Engineer: A tryptophan sits in one strand of this site, among hydrophobic and acidic neighbours. The target is an orphan protein, possibly just one domain of it, and the binder is a nanobody, numbered sequentially along its chain.

Target sequence: MRAWLAASLLLLLSGQVTAHQLKAAMTTVLINERTGNLELMHRFYLHDTEHAVETLIGGHADLFKHAKDRAEFAKYVNRKVALQLADKTPLKLSLVGQEVDGKFFWVYQETQIPADFSALRMQHGALRDVWADQVNMVNFEGKGKVKTLHFDGEDNWLTVHFDK

Starting nanobody: EVQLVESGGGLVQTGDSLRLSCAASGSTLTPSLTAWFRQAPGKQRELVARVFLGGLTNYADFAKVRFTISRDTAKQTVYLQMSSLRPEDTAVYYCAVRVNSKTYWGQGTQVTVSS

Backbone model:
């Protein structure tokens, strides 16, 4: 009887650990100096996105079938992501579009690359108002070495510094 | 390593159509972004059209009506169908793909539209 209870408890704990590993998102910020565009590509788990639409925005969500639900999540992401110059001058991010691909939901934003910068300030709050343990990883590419920010806990504005 | 080979450029007259192809090799991964850019003499390289990982397309304003981007995932090829060509479409057209956080560019194919 004790061996069966312990085995059942271990299975439940393993399931919880696996579920917590899914509370992550990835963003690539491509600094494309050849075209003058700064592009943001956000990847969310589709399951997390559907929950967020149902919880924060209301209604029943089906992101695979309903373009309205996809658009609502993309608008939410657009409100939760911001970029600034080091002096806090905002960069206006334009929403390019959104799509489902497999188990992921993608949101795309872009802006013009600012002239002469060595740092950017970023805010990335998407899904962090839904899950306290959500981690948003952001990779900055195309301006020297790849730089990474991790948004978790109470993080609000973080700064990335580029070598040149 | 990913290699891109563009084809289908050439000399055409105003009003003609062309279909550009970009064949990718060296990776089995679906690109997160595939795009066509163009560069006219004395101008900066500009986006023409792009297709994202899941098939979402996006076009520059000048291309929205006259150009169509499409992807054949089985052949690892992306196409640009250009219709109603004008002299201002004269440019070198470049294919670009993004795989594993790296962007690869083709060599370019010349499109020349005469009046």
């Amino acid at each position: 009887m004790r061996a069966w209870l312990a085995a059942s408890l271990l299975l439940l704990l393993s399931g919880q650990v696996t579920a917590h590993q899914l509370k992550a998102a990835m963003t690539t910020v491509l600094i494309n100096e050849r075209t003058g565009n700064l592009e943001l590509m956000h990847r969310f788990y589709l399951h997390d996105t559907e929950h967020a639409v149902e919880t924060l925005i209301g209604g029943h969500a089906d992101l695979f079938k309903h373009a309205k639900d996809r658009a609502e999540f993309a608008k939410y992401v657009n409100r939760k992501v911001a970029l600034q110059l080091a002096d806090k001058t905002p960069l206006k991010l334009s929403l390019v579009g959104q799509e489902v691909d497999g188990k992921f939901f993608w949101v795309y934003q872009e802006t013009q690359i600012p002239a002469d910068f060595s740092a950017l300030r970023m805010q990335h709050g998407a899904l962090r108002d839904v899950w306290a343990d959500q981690v948003n990883m952001v990779n900055f590419e195309g301006k020297g070495k790849v730089k990474t920010l991790h948004f978790d806990g109470e993080d609000n504005w973080l700064t990335v510094h580029f070598d040149k | 390593e990913v290699q891109l080979v563009e084809s289908g450029g050439g000399l055409v007259q105003t009003g003609d159509s062309l279909r550009l192809s970009c064949a990718a090799s060296g990776s089995t991964l679906t690109p997160s972004l595939t795009a066509w850019f163009r560069q006219a003499p004395g101008k900066q390289r500009e986006l023409v059209a792009r297709v994202f990982l899941g098939g979402l397309t996006n076009y520059a304003d000048f291309a929205k009506v006259r150009f169509t981007i499409s992807r054949d995932t089985a052949k690892q090829t992306v196409y640009l169908q250009m219709s109603s060509l004008r002299p201002e479409d004269t440019a070198v057209y470049y294919c670009a793909v993004r795989v594993n956080s790296k962007t690869y560019w083709g060599q370019g194919t010349q499109v020349t539209v005469s009046s």

Analyst: Nothing here is measured: structures and effects on binding all come from a model. Each round is compared with the reference, the best design so far.

Engineer: Round 1 makes F52Y and L56M in CDR2. What happens?

Analyst: The result is a far better predicted binder and becomes the reference. The start has no reliable placement, whereas now Tyr52 rests on target Val96 and Tyr108. Met56 lies against target Gly97, Glu99 and Tyr108, with a backbone hydrogen bond to Glu99. Both suit a partly hydrophobic strand surface, but this round cannot divide the credit.

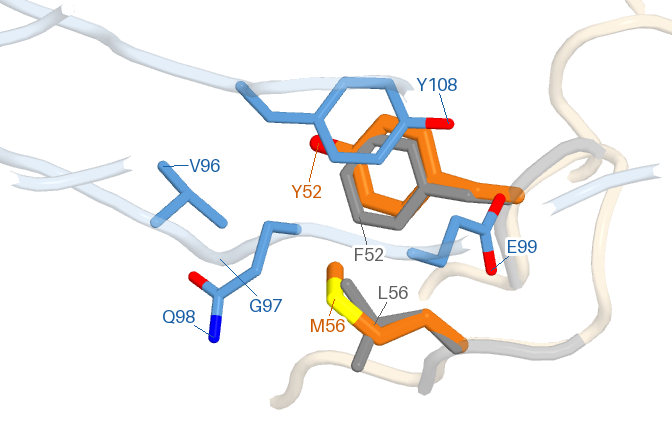
F52Y and L56M near target Val96, Glu99 and Tyr108, with old side chains gray, new ones orange and target residues blue. Only one of the repeated predictions is pictured each time, with dashes for its possible hydrogen bonds; some don't hold up in repeat predictions, and the text doesn't count them.

Engineer: What about Y52I with G54A, also in CDR2?

Analyst: That is a far poorer predicted binder, with no dependable pose. It gives up the ring on target Val96 and Tyr108 and adds a methyl group where Gly54's backbone bonds to target Glu99. Either could be responsible.

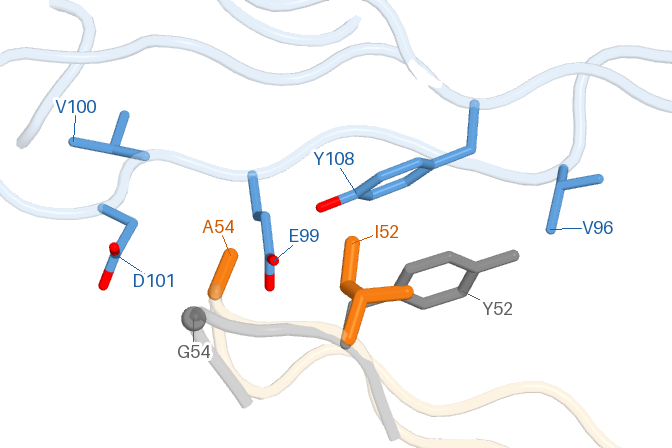
Y52I and G54A with target Val96, Glu99 and Tyr108.

Engineer: Round 3 pairs G55L in CDR2 with S101I in CDR3.

Analyst: The pair makes a much poorer predicted binder that the model cannot place. In the reference, Gly55's backbone hydrogen-bonds to target Glu99, and Ser101 to target Glu141. Leucine may strain the loop and isoleucine has no hydroxyl, but the effects are not separable.

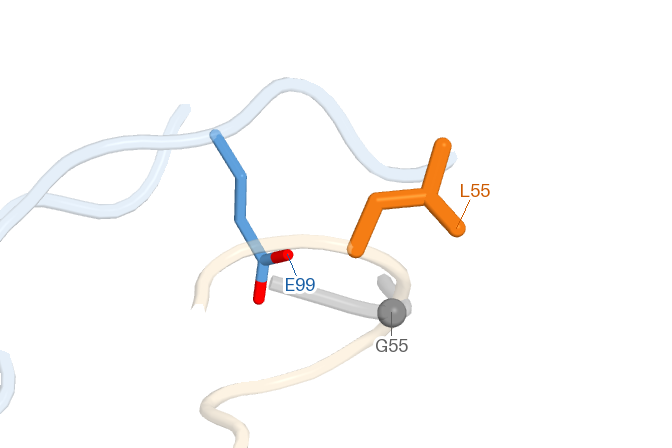
G55L beside target Glu99.

Engineer: And G54M alone?

Analyst: It is a far poorer predicted binder, without a settled pose. Methionine keeps the backbone atoms that bond to target Glu99, so I infer that this position needs glycine's small size or conformational freedom.

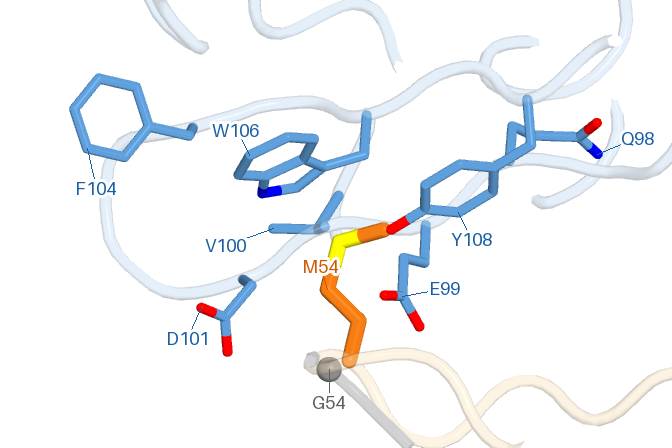
G54M near target Glu99, Asp101 and Trp106.

Engineer: How do R50N and Y52K fare together in CDR2?

Analyst: They give a much poorer predicted binder, and the placement becomes uncertain. Asparagine lacks the charge for Arg50's salt bridge to target Glu110, while lysine offers no ring to target Val96 and Tyr108. Both losses may matter.

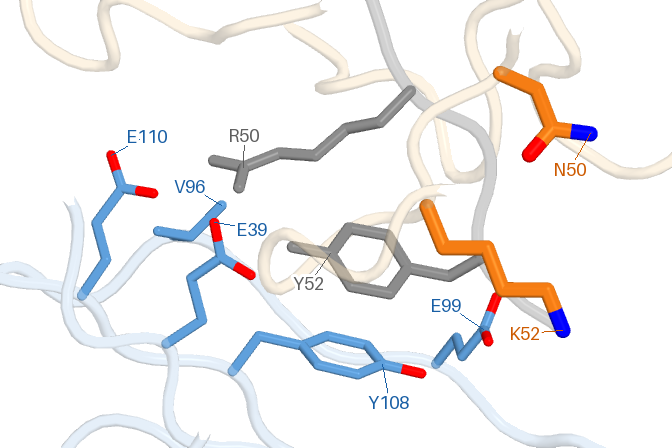
R50N and Y52K with target Val96, Tyr108 and Glu110.

Engineer: Round 6 has a single mutation, R50I.

Analyst: This too is a far poorer predicted binder, lacking a clear pose. Tyr52 is untouched, so position 50 matters in its own right. Its salt bridge to target Glu110 is probably an anchor that neutral side chains cannot supply.

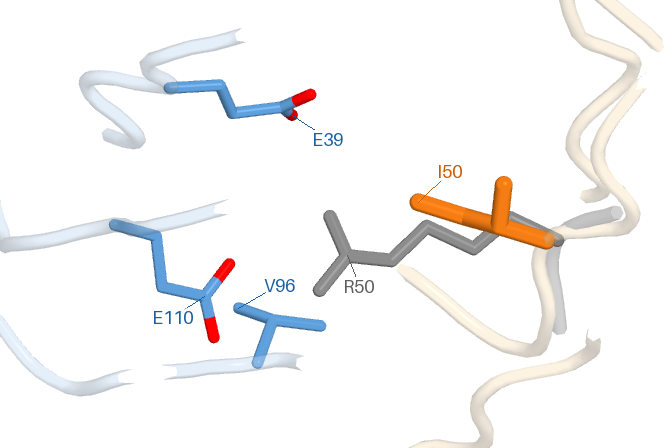
R50I near target Glu39, Val96 and Glu110.

Engineer: What does Y52V do?

Analyst: Valine makes a far poorer predicted binder with no trustworthy placement. It is hydrophobic, but probably too short to cover target Val96 and Tyr108 as tyrosine does.

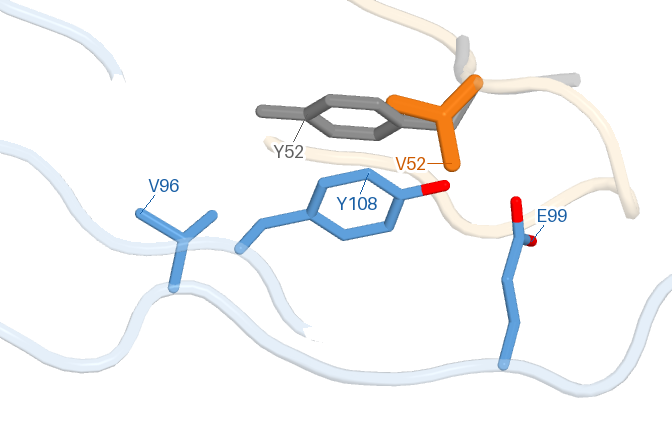
Y52V with target Val96, Glu99 and Tyr108.

Engineer: Round 8 combines Y52D with R98K in CDR3.

Analyst: The combination is a much poorer predicted binder and has no firm pose. Aspartate replaces the ring on target Val96 and Tyr108 with a negative charge near several glutamates. Arg98 lies on target Leu30 and Met41 and forms a salt bridge with Glu141. Lysine keeps that charge, but cannot be judged apart from Y52D.

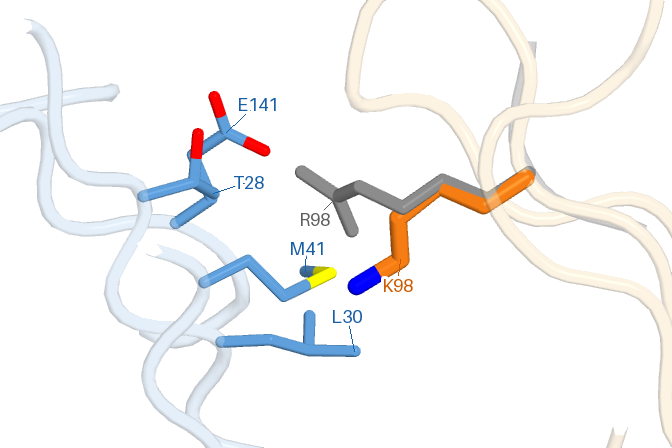
R98K near target Leu30, Met41 and Glu141.

Engineer: What comes of S32K, in CDR1?

Analyst: It is a better predicted binder and the new reference. Ser32 has no consistent contact, while the longer lysine just grazes target Thr28 and Trp106. Reach may help, though such light contact explains little.

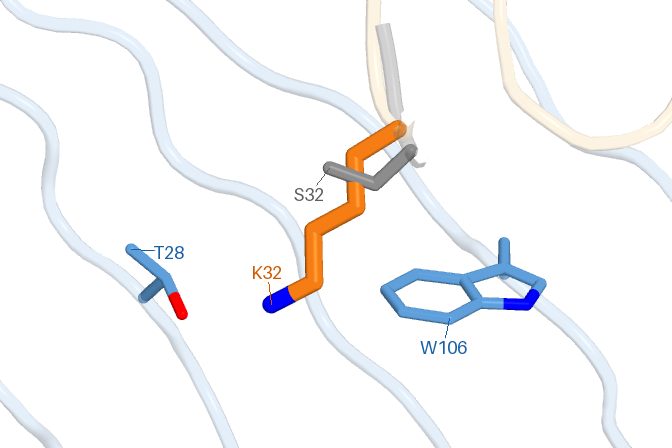
S32K beside target Thr28 and Trp106.

Engineer: Round 10 is Y52M.

Analyst: A far poorer predicted binder results, with no convincing pose. Methionine is long and hydrophobic, so those qualities seem insufficient against target Val96 and Tyr108. Tyrosine's flat ring, its hydroxyl or both may be needed.

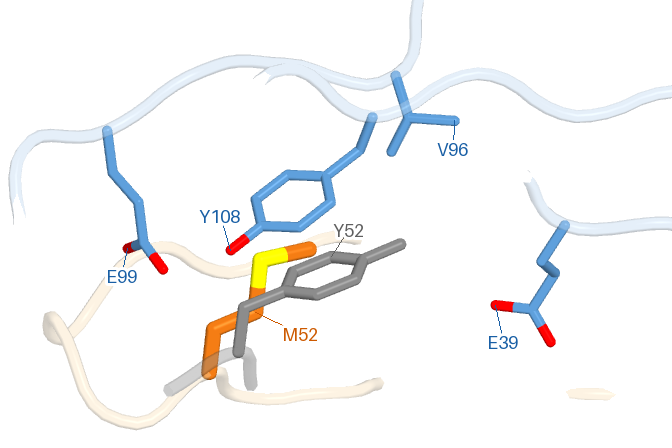
Y52M with target Glu39, Val96 and Tyr108.

Engineer: And M56L, restoring the starting residue?

Analyst: As a predicted binder it is about equal, so the reference keeps Met56. Leucine preserves the packing on target Gly97, Glu99 and Tyr108 and the backbone bond to Glu99, and also touches Gln98. That tolerance suggests F52Y drives the gain in round 1.

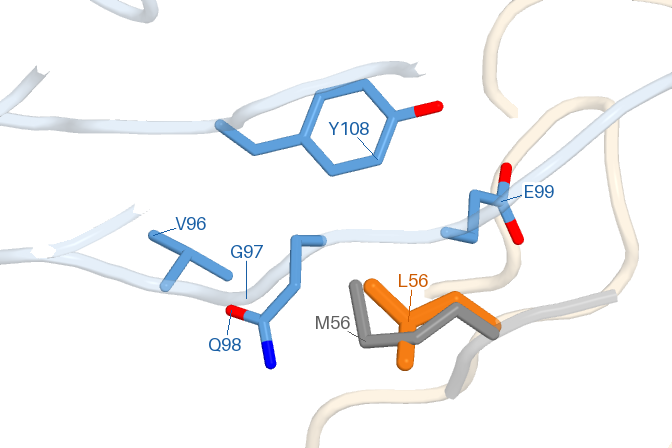
M56L along target Gly97, Gln98, Glu99 and Tyr108.

Engineer: Round 12 takes Y52I by itself.

Analyst: It yields a much poorer predicted binder, again without a reliable pose. So Y52I does harm even with Gly54 intact. A branched aliphatic side chain apparently cannot replace tyrosine on target Val96 and Tyr108.

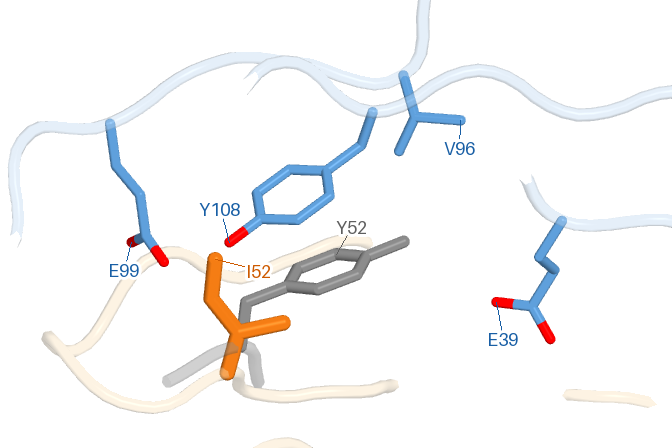
Y52I near target Glu39, Val96 and Tyr108.

Engineer: What about K32R together with Y52F?

Analyst: That variant is a far poorer predicted binder, which the model cannot settle. Arginine keeps the charge of Lys32, which only brushes target Thr28 and Trp106. Phenylalanine keeps the ring that meets Val96 and Tyr108 but lacks the hydroxyl. I suspect the hydroxyl, since the start also has Phe52, although K32R may contribute.

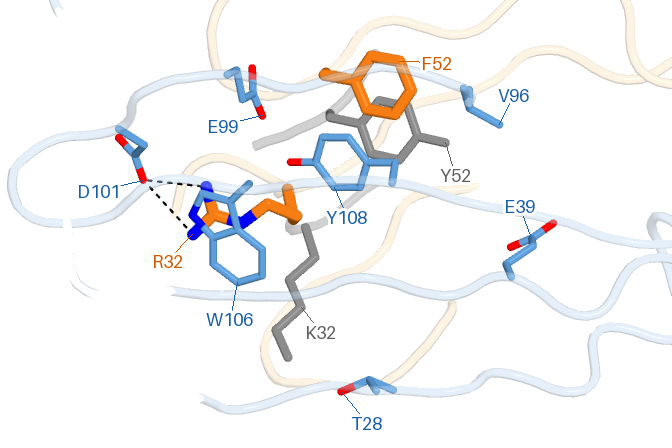
K32R and Y52F with target Thr28, Glu39, Trp106 and Tyr108.

Engineer: Round 14 brings R98Y in CDR3.

Analyst: This is a far better predicted binder and takes over as the reference. Tyr98 keeps the contact with target Leu30 and gives up the salt bridge to Glu141, while binder Leu33 gains packing on target Glu39. A ring may suit the hydrophobic Leu30 better than a charged group, but the contacts do not fully explain so large a gain.

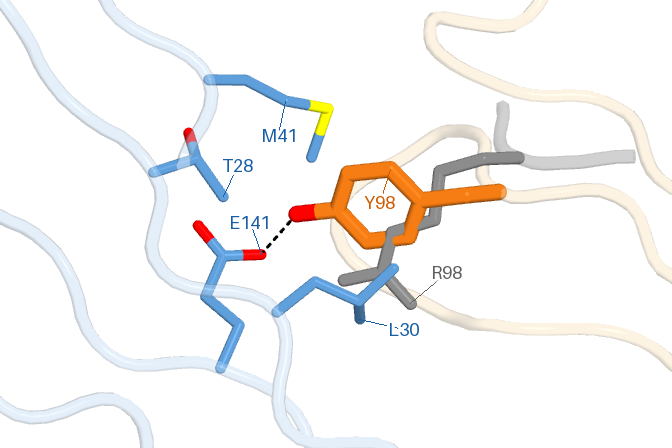
R98Y with target Thr28, Leu30, Met41 and Glu141.

Engineer: How does K32E with L53I, in CDR1 and CDR2, compare?

Analyst: The pair gives a better predicted binder, and both mutations enter the reference. Lys32 by now hydrogen-bonds to target Thr28; Glu32 instead leans on Trp106. Ile53 keeps leucine's contact with target Trp106 and adds Asp101. In the framework, Gln44 now meets target Thr35, and Arg45 meets Arg34 and Thr35. Binder Leu33 loses target Glu39, and binder Ser101 loses its bond to Glu141. Fuller coverage of the tryptophan may help, but neither mutation can claim the gain alone.

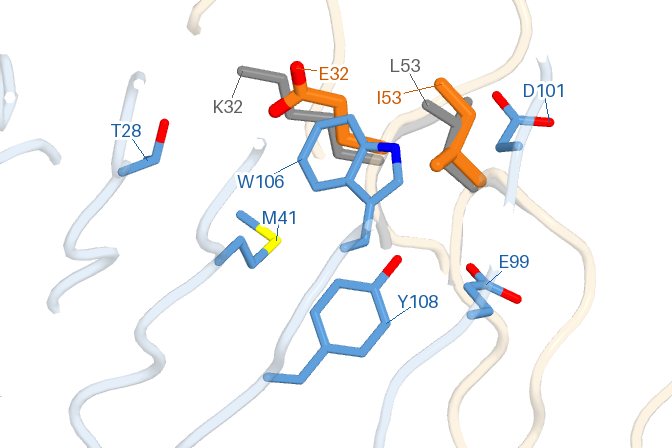
K32E and L53I near target Thr28, Asp101 and Trp106.

Engineer: Round 16 is G54E.

Analyst: Glutamate makes a far poorer predicted binder with no secure pose. Gly54's backbone bonds to target Glu99, so repulsion is possible. Yet neutral methionine also fares badly here, which points more toward space or backbone shape.

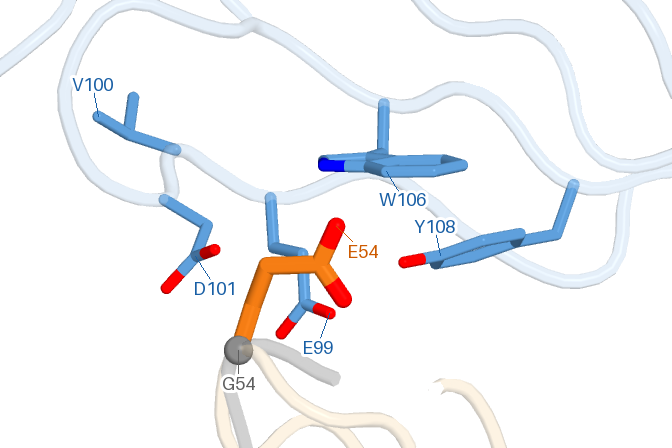
G54E near target Glu99, Asp101 and Trp106.

Engineer: And Y52I with M56H?

Analyst: Together they make a much poorer predicted binder that cannot be reliably placed. In this reference Tyr52 hydrogen-bonds to target Glu39, supporting a role for its hydroxyl, and packs against Met41, Val96 and Tyr108. Met56 covers target Val96 through Glu99 and Tyr108, with its backbone bond to Glu99. Y52I alone is damaging in round 12, so histidine's effect remains unknown.

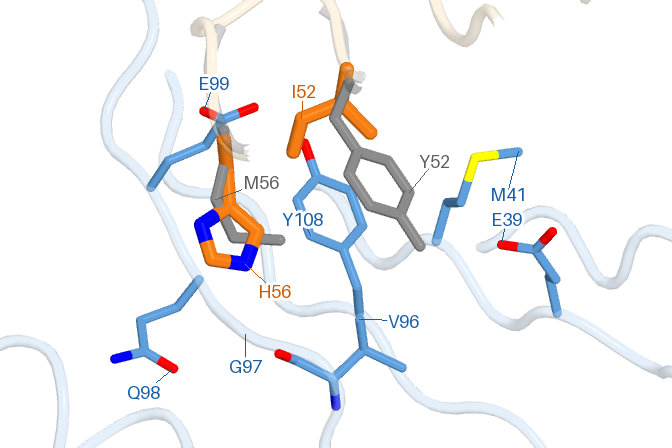
Y52I and M56H with target Glu39, Met41, Val96, Glu99 and Tyr108.

Engineer: Which design comes out best overall?

Analyst: The one from round 15, carrying S32E, F52Y, L53I, L56M and R98Y. It is a far better predicted binder than the start, with a confidently modelled interface.

Final nanobody: EVQLVESGGGLVQTGDSLRLSCAASGSTLTPELTAWFRQAPGKQRELVARVYIGGMTNYADFAKVRFTISRDTAKQTVYLQMSSLRPEDTAVYYCAVYVNSKTYWGQGTQVTVSS

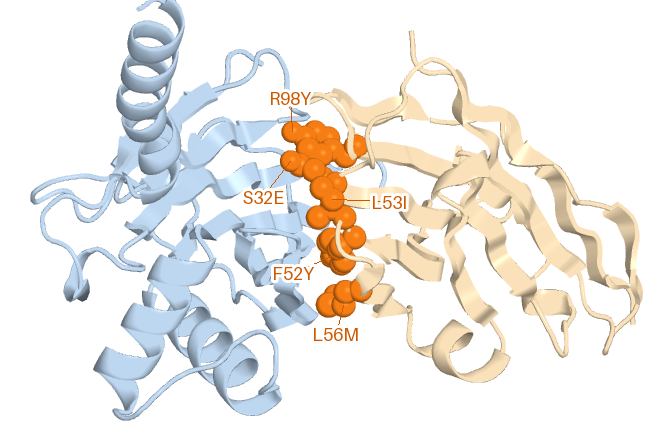
The whole final complex, with the target pale blue, the binder pale orange and side chains that differ from the start as orange spheres.

Engineer: So what does this target want from a binder?

Analyst: The predictions favor a CDR2 laid against the target's strands. Tyrosine at 52 covers Met41, Val96 and Tyr108 and hydrogen-bonds to Glu39. Arginine at 50 forms salt bridges with target Glu39 and Glu110. Gly54 and Gly55 offer their backbones to target Glu99, and position 56 accepts methionine or leucine.

Around that core, they favor tyrosine at 98, which finally rests on target Thr28, Leu30 and Met41 and hydrogen-bonds to Glu141. Glu32 and Ile53, supported only as a pair, cover target Trp106. Binder framework residues Phe37, Gln44, Arg45 and Trp105 meet the target's Arg34–Thr35 loop, although Arg45 brings a like charge close to Arg34.

They disfavor replacing Tyr52, removing the charge at 50 or adding a side chain at 54. The case for keeping Gly55 is weaker, resting on one double mutation.